# A nanobody interface with Ubiquitin-related modifier 1

The starting design was a 120-residue nanobody (VHH) that met its target, Ubiquitin-related modifier 1, mainly through CDR3, CDR2 and the neighbouring framework. Binding was never measured: every structure and outcome here is a computed prediction.

Target sequence: MAGTMTIKLVFSGGLELLFGNERNQSVLIPPFVPSDNSTHSSPDTPSTGETKAADLEYLIYHLRDHVLKERPELFMENGTIRPGILVLINNTDWELEGEGSYQLCNNDEIVFISTLHGG

Starting design: EVQLVESGGRLVRTGGSLRLSCAASGLTGSVILASWFRQAPGKEREVVADIDGGDGSTWHADFVKGRFTISRDNAKNTVYLQMNSLKPEDTAVYYCARIVYERRRFRMHWGQGTQVTVSS

Numbering runs sequentially along each chain, without an antibody scheme. In the binder's CDR3, Ile99, Phe106 and Met108 covered a hydrophobic patch formed by target strand residues Leu86, Leu88 and Ile113. Phe106 and Met108 also made backbone-to-backbone hydrogen bonds with target loop residues Asp93 and Asn91, respectively, while binder Arg105 formed a salt bridge with target Glu95.

In CDR2, Asp50 and Trp59 converged on target Arg23. From the framework, Arg45 paired with target Glu109, Val47 lay against target Arg23 and Asn24, and Trp110 hydrogen-bonded to target Asn91. Each round made substitutions in the best binder so far, called the parent.

## CDR1 and the pairing with target Arg23

Round 1 made Ile32Ala/Asp50Leu/Arg105Gln, and the predicted interface was less stable. Binder Asp50 had hydrogen-bonded to target Ser12 and formed a salt bridge with target Arg23, neither of which a leucine side chain can do. Glutamine also removed the charge facing target Glu95. The variant could not be placed reliably, so these losses were only a likely explanation, and the starting design stayed the parent.

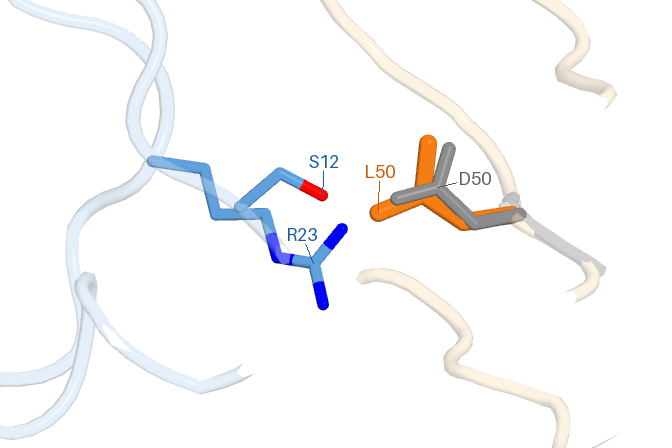
Asp50Leu laid onto the parent's pose near target Ser12 and Arg23, with the old side chain gray, the new one orange and target residues blue. Throughout, dashed lines are the polar contacts of just the one model drawn; the text counts only contacts that most of the models share.

In round 2, swapping in Ile32Leu left the nanobody a stronger predicted binder. In CDR1, Ile32 had only grazed target Leu86, whereas Leu32 rested against target Thr115. Moving the branch point farther from the backbone may have improved the fit, although binder Phe106 lost its packing against target Asp93. This variant became the parent.

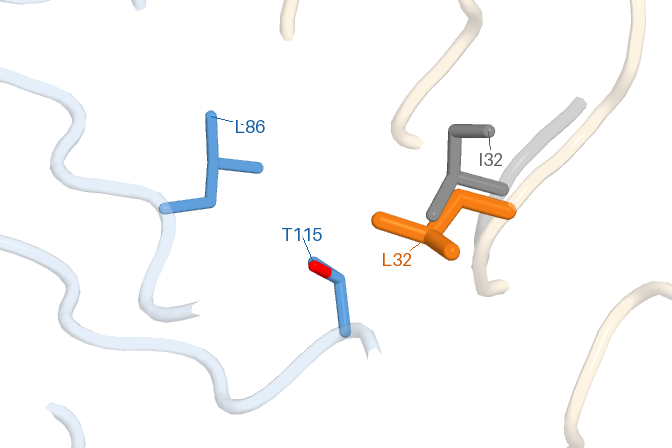
Ile32Leu with target Leu86 and Thr115.

## CDR3 over the hydrophobic strands

Relative to the parent, Phe106Asn in round 3 was predicted to bind far worse. The binder's phenyl ring had lain on target Leu86, beside a backbone hydrogen bond to target Asp93. No dependable pose emerged for the variant, but a small polar amide was presumably a poor cover for that leucine.

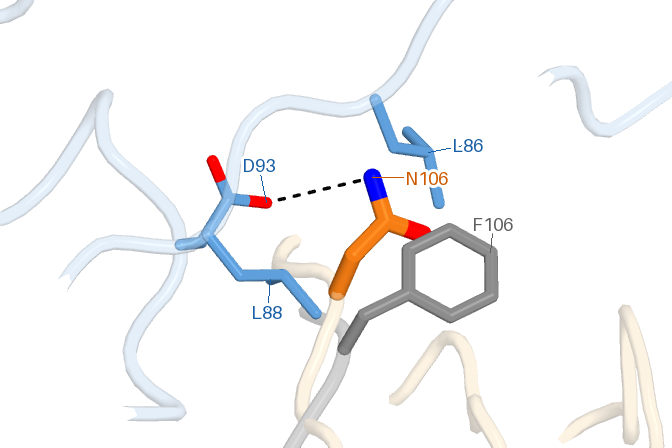
Phe106Asn with target Leu86, Leu88 and Asp93.

Round 4 tried Leu33Thr/Met108Thr, and predicted affinity was sharply lowered. Binder Leu33 had only brushed target Ser12, while Met108 had packed against target Leu88 and Asn91. Short, beta-branched threonine probably could not match methionine's reach, though the binder's placement was uncertain and the two substitutions were not separated.

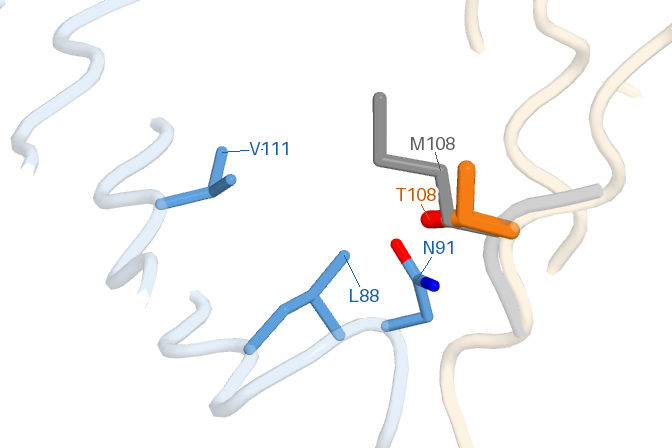
Met108Thr laid onto the parent's pose, with target Leu88, Asn91 and Val111.

In round 5, Leu33Met/Met108Phe seemed to leave computed affinity much lower. Both binder positions stayed hydrophobic, yet no convincing complex resulted. A rigid ring may not have fitted where flexible Met108 had met target Leu88 and Asn91, although the CDR1 change could also have contributed.

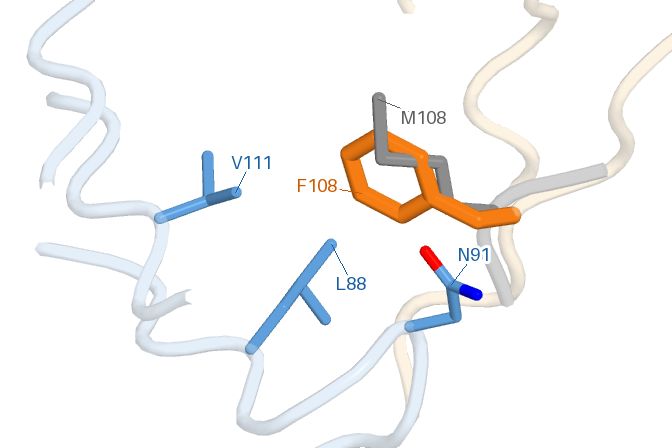
Met108Phe superimposed on the parent's pose, beside target Leu88, Asn91 and Val111.

What Arg105Lys/Phe106Ile produced in round 6 was far weaker predicted binding. Binder Arg105 had lain along target Asp93 and Leu96, and lysine kept its charge. Isoleucine kept position 106 hydrophobic but gave up the flat ring over target Leu86. With the pose unresolved, a need for that ring was an inference, though one consistent with round 3.

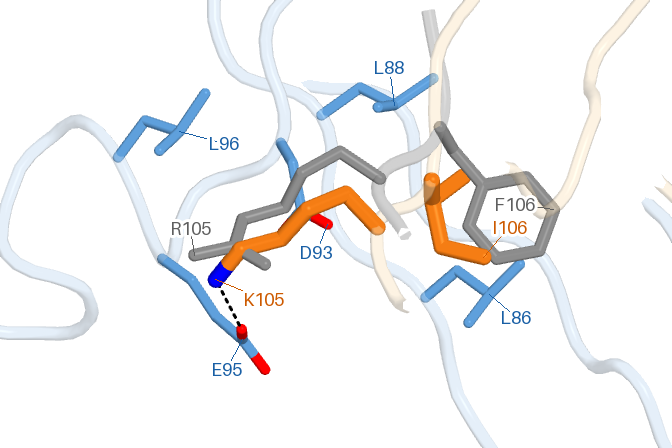
Arg105Lys/Phe106Ile with target Leu86, Leu88, Asp93, Glu95 and Leu96.

After Leu32Glu/Ile99Pro/Arg105Leu in round 7, the modelled interface was much less stable, with no well-defined pose. The parent's Leu32 had contacted target Thr115, its Ile99 target Leu88 and Ile113, and its Arg105 target Asp93 and Leu96. A charge near the hydrophobic patch could have been costly, as could a proline constraining the base of CDR3.

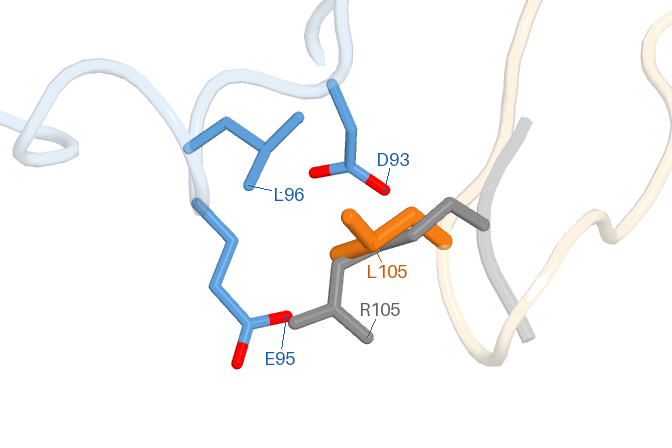
Arg105Leu with target Asp93, Glu95 and Leu96.

## The aromatic contacts and the target helix

Swapping in Trp59Tyr/Arg105Asn in round 8 left an about equally good predicted binder. Binder Tyr59 kept tryptophan's contact with target Arg23 and added target Gly13 and Gly14, while framework Phe37 and Val47 gained packing against target Val10. Binder Asn105 still met target Asp93 and Leu96, suggesting that a positive charge was dispensable there. The added contacts brought no clear net benefit, and the parent was retained.

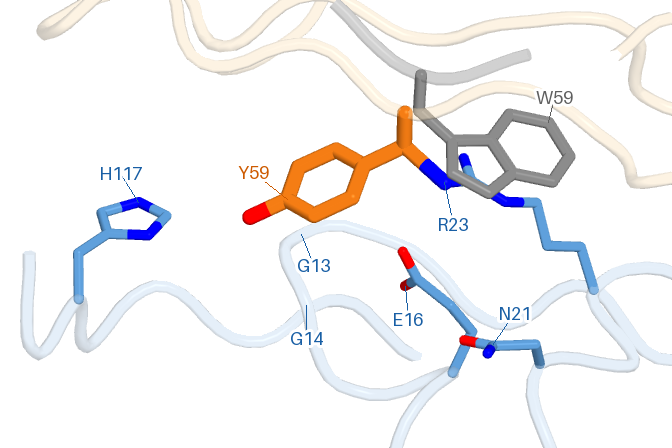
Trp59Tyr with target residues including Gly13, Gly14 and Arg23.

Relative to the parent, Leu33Ile/Arg105Ala/Phe106Tyr in round 9 was predicted to bind better. Binder Tyr106 kept a ring on target Leu86 and added packing and backbone pairing with target Asp93. Ala105 retained only target Leu96, Ile33 lightly touched target Ser12 and Ile113, and framework Glu44 lost contact with target Lys8. Closer seating on the target loop may have explained the gain, though no substitution was isolated here. All three were carried forward.

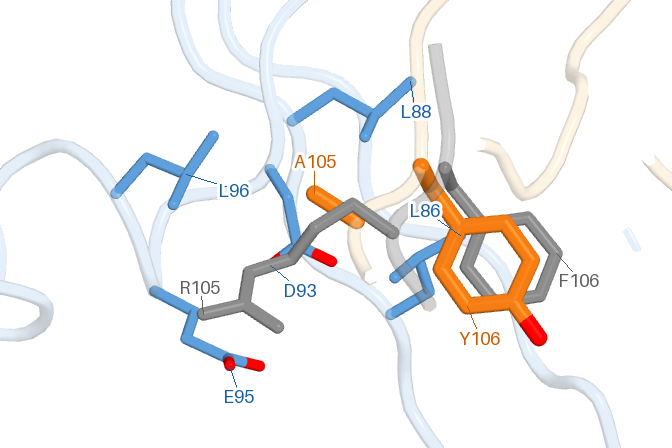
Arg105Ala/Phe106Tyr with target Leu86, Leu88, Asp93, Glu95 and Leu96.

## Around target Leu88 and the adjoining loop

Round 10 tried Met108Gln alone, and predicted affinity was greatly lowered. Glutamine is about as long as methionine, but ends in a polar amide. Although the variant had no trustworthy pose, the comparison suggested that binder position 108 needed nonpolar character, as well as reach, to sit against target Leu88.

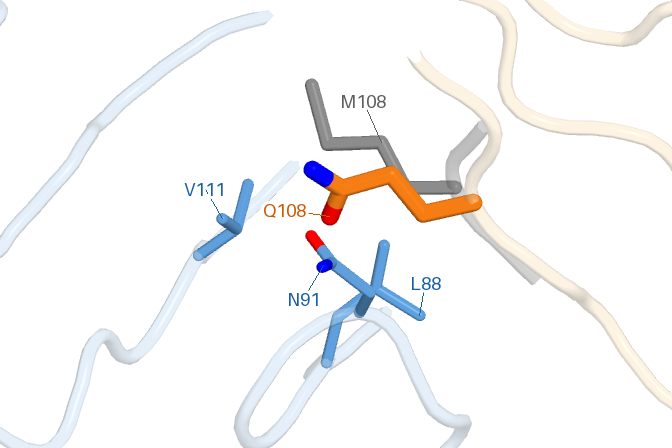
Met108Gln laid onto the parent's pose, with target Leu88, Asn91 and Val111.

In round 11, Leu32Asn/Ile99Ala appeared to leave computed affinity far lower, and the binding geometry was uncertain. In this parent, Leu32 only skimmed target Leu86 and Thr115, while Ile99 pressed on target Leu88. Alanine probably left a gap over that leucine, and asparagine added polarity at the edge of the patch.

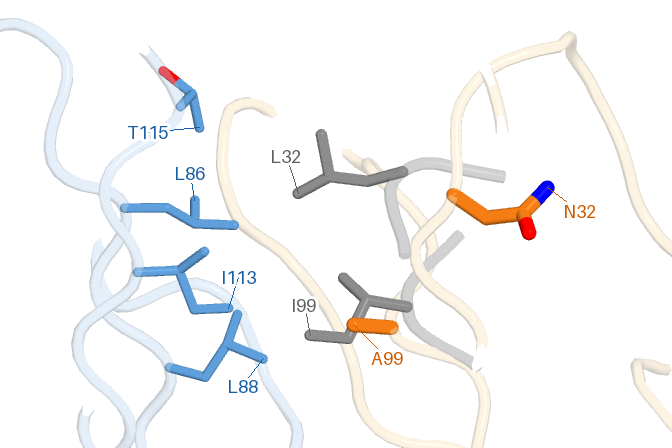
Leu32Asn/Ile99Ala laid onto the parent's pose, with target Leu86, Leu88, Ile113 and Thr115.

The predicted interface after Ile99Met/Met108Asp, in round 12, was much less stable. Both of the replaced binder residues had rested on target Leu88. The variant could not be positioned with confidence, but the cost of burying a carboxylate against leucine was a plausible cause. The effect of Met99 by itself remained unknown.

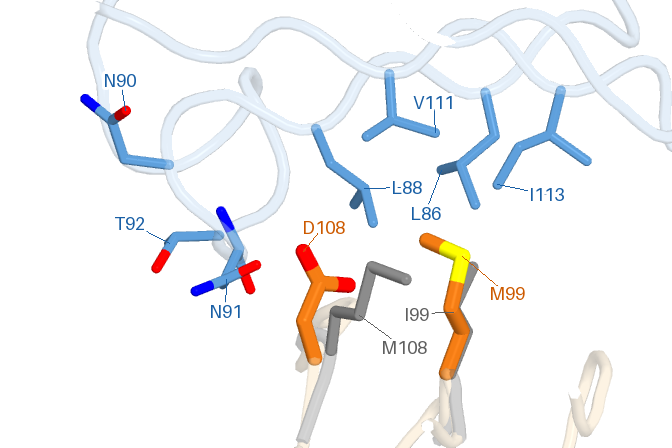
Ile99Met/Met108Asp laid onto the parent's pose, with target residues including Leu88, Asn91 and Ile113.

Swapping in Asp50Gln/Ala105Asn/Tyr106Ser in round 13 left a far weaker predicted binder, without a reliable pose. Glutamine removed the charge that had paired with target Arg23, and serine removed the ring from target Leu86. Either seemed a likelier cause than binder Asn105, which had been tolerated in round 8.

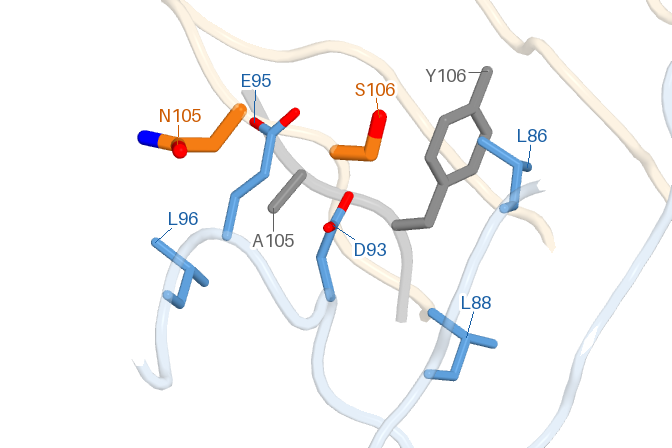
Ala105Asn/Tyr106Ser with target Leu86, Leu88, Asp93, Glu95 and Leu96.

What Tyr106Asn/Met108Asn produced in round 14 was much weaker modelled binding. The binder's new asparagines kept the backbone pairing with target Asp93 and Asn91 and even added hydrogen bonds to them. However, their positions no longer packed against target Leu86 and Leu88. Extra polar bonds to the loop apparently could not replace hydrophobic cover on the strands, and the round 9 design remained the parent.

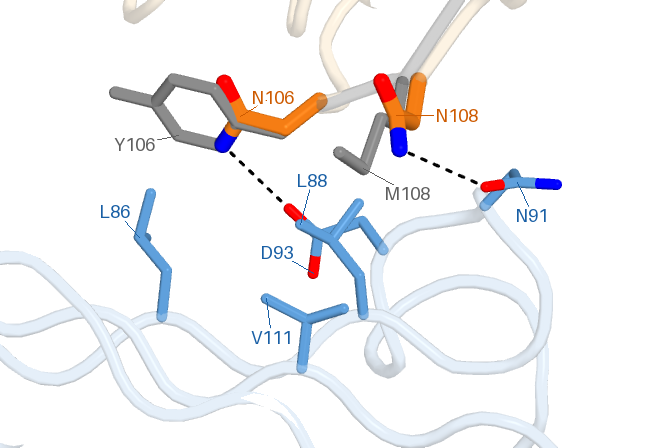
Tyr106Asn/Met108Asn with target Leu86, Leu88, Asn91, Asp93 and Val111.

## The rim of the interface and CDR2

Relative to the parent, Leu32Val/Arg107Ser in round 15 was predicted to bind worse. Binder Leu32 had grazed target Leu86 and Thr115, whereas valine made no consistent contact. Binder Arg107 had brushed target Asn91 and Leu96, and serine reached only the former. Binder Ala105 also lost its packing against target Leu96, so shorter side chains may have loosened the rim in several places.

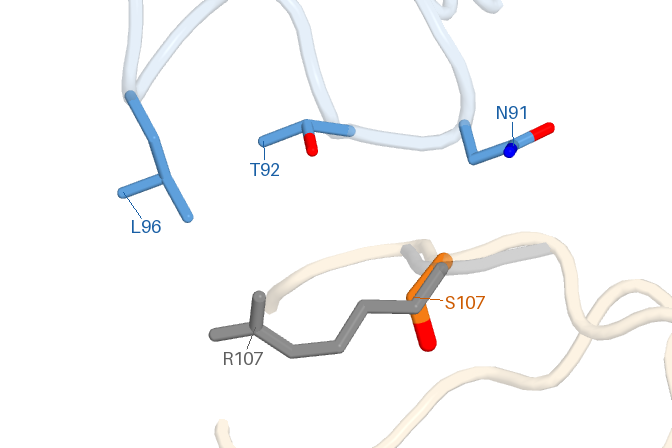
Arg107Ser with target Asn91, Thr92 and Leu96.

Round 16 tried Asp50His/Asp52Gln/Trp59Tyr, all in CDR2, and predicted affinity fell steeply, leaving no clear pose. Binder Asp52 had scarcely reached target His117, and Tyr59 had been tolerated in round 8. Suspicion therefore fell on losing the bonds from Asp50 to target Ser12 and Arg23, although that change was not isolated.

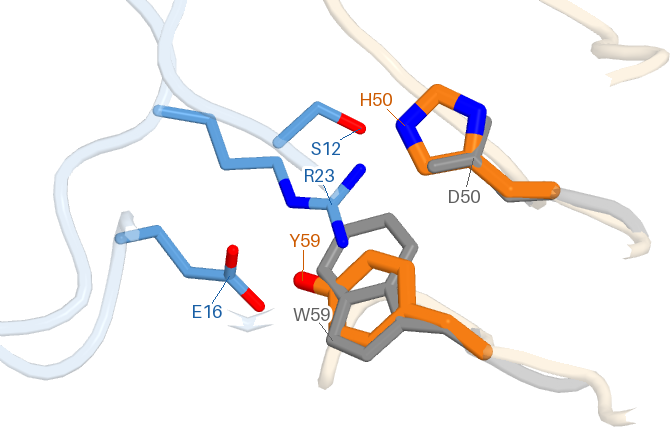
Asp50His/Trp59Tyr laid onto the parent's pose, with target Ser12, Glu16 and Arg23.

In round 17, Ala105His/Arg107Leu seemed to leave computed affinity higher. Where alanine had met only target Leu96, binder His105 spanned target Asp93 and the helix residues Glu95 and Leu96. Binder Leu107 settled against target Thr92, replacing arginine's glancing contacts. Broader packing along the loop and helix plausibly accounted for the gain, and the pair was carried forward together.

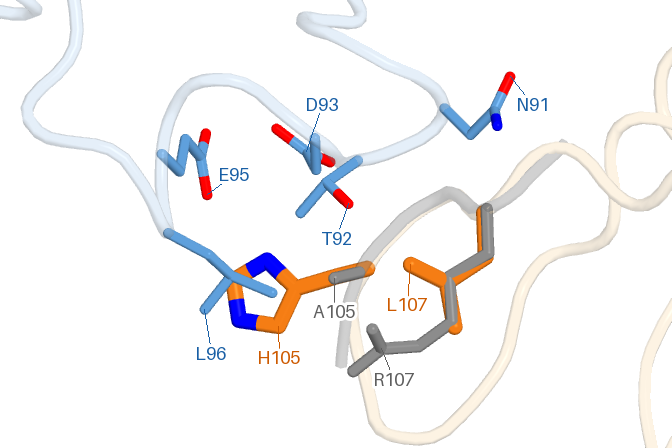
Ala105His/Arg107Leu with target Asn91, Thr92, Asp93, Glu95 and Leu96.

What Ile33Leu produced in round 18 was essentially unaltered predicted binding. Binder Ile33 had lightly touched target Ser12, and the restored leucine made similarly faint contact with target Ser12 and Ile113. This suggested that the gain in round 9 owed more to its CDR3 substitutions. The parent kept Ile33.

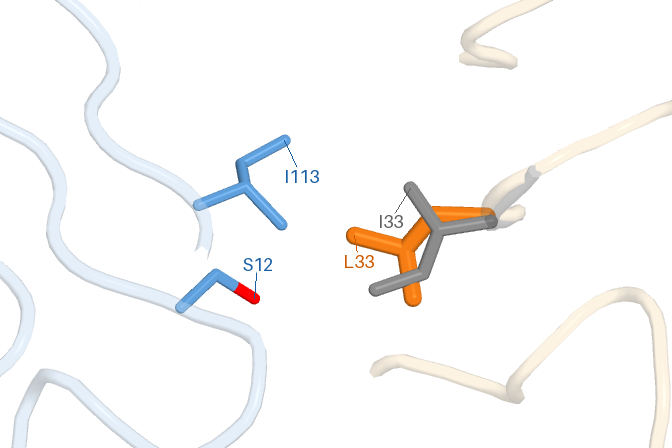
Ile33Leu with target Ser12 and Ile113.

## The whole interface

The best design came from round 17 and differed from the start by Ile32Leu/Leu33Ile/Arg105His/Phe106Tyr/Arg107Leu. It was predicted to bind far better than the starting design, with moderate confidence in the modelled interface.

Final design: EVQLVESGGRLVRTGGSLRLSCAASGLTGSVLIASWFRQAPGKEREVVADIDGGDGSTWHADFVKGRFTISRDNAKNTVYLQMNSLKPEDTAVYYCARIVYERRHYLMHWGQGTQVTVSS

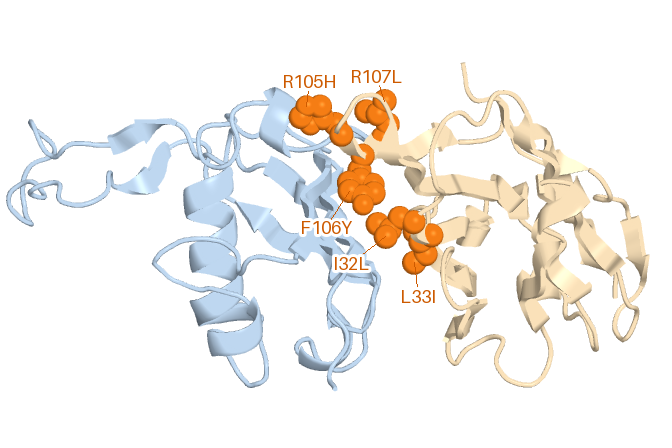
The final complex, with the target pale blue, the binder pale orange and side chains that differ from the start as orange spheres.

The predictions favored a binder that covered target Leu86 and Leu88 with hydrophobic side chains while pairing its backbone with target Asn91 and Asp93. In CDR3, that meant an aromatic ring at 106, methionine at 108 and probably isoleucine at 99, which was only changed alongside other positions. In CDR2, they favored keeping Asp50 opposite target Ser12 and Arg23, again on the evidence of combined substitutions, with tryptophan or tyrosine at 59. The framework contacts of Arg45, Val47 and Trp110 were present in both the starting and final designs, but those positions were never varied.

At the binder's rim, the predictions preferred leucine at 32 and the combination of His105 with Leu107. Position 105 accepted several kinds of side chain, and position 33 took leucine or isoleucine about equally. The changes to avoid were those found in poorly ranked variants: losing the ring at 106, placing polar, charged or aromatic residues at 108, removing the acid at 50, and using small or polar residues at 32. Above all, the predictions argued against trading hydrophobic cover for extra hydrogen bonds.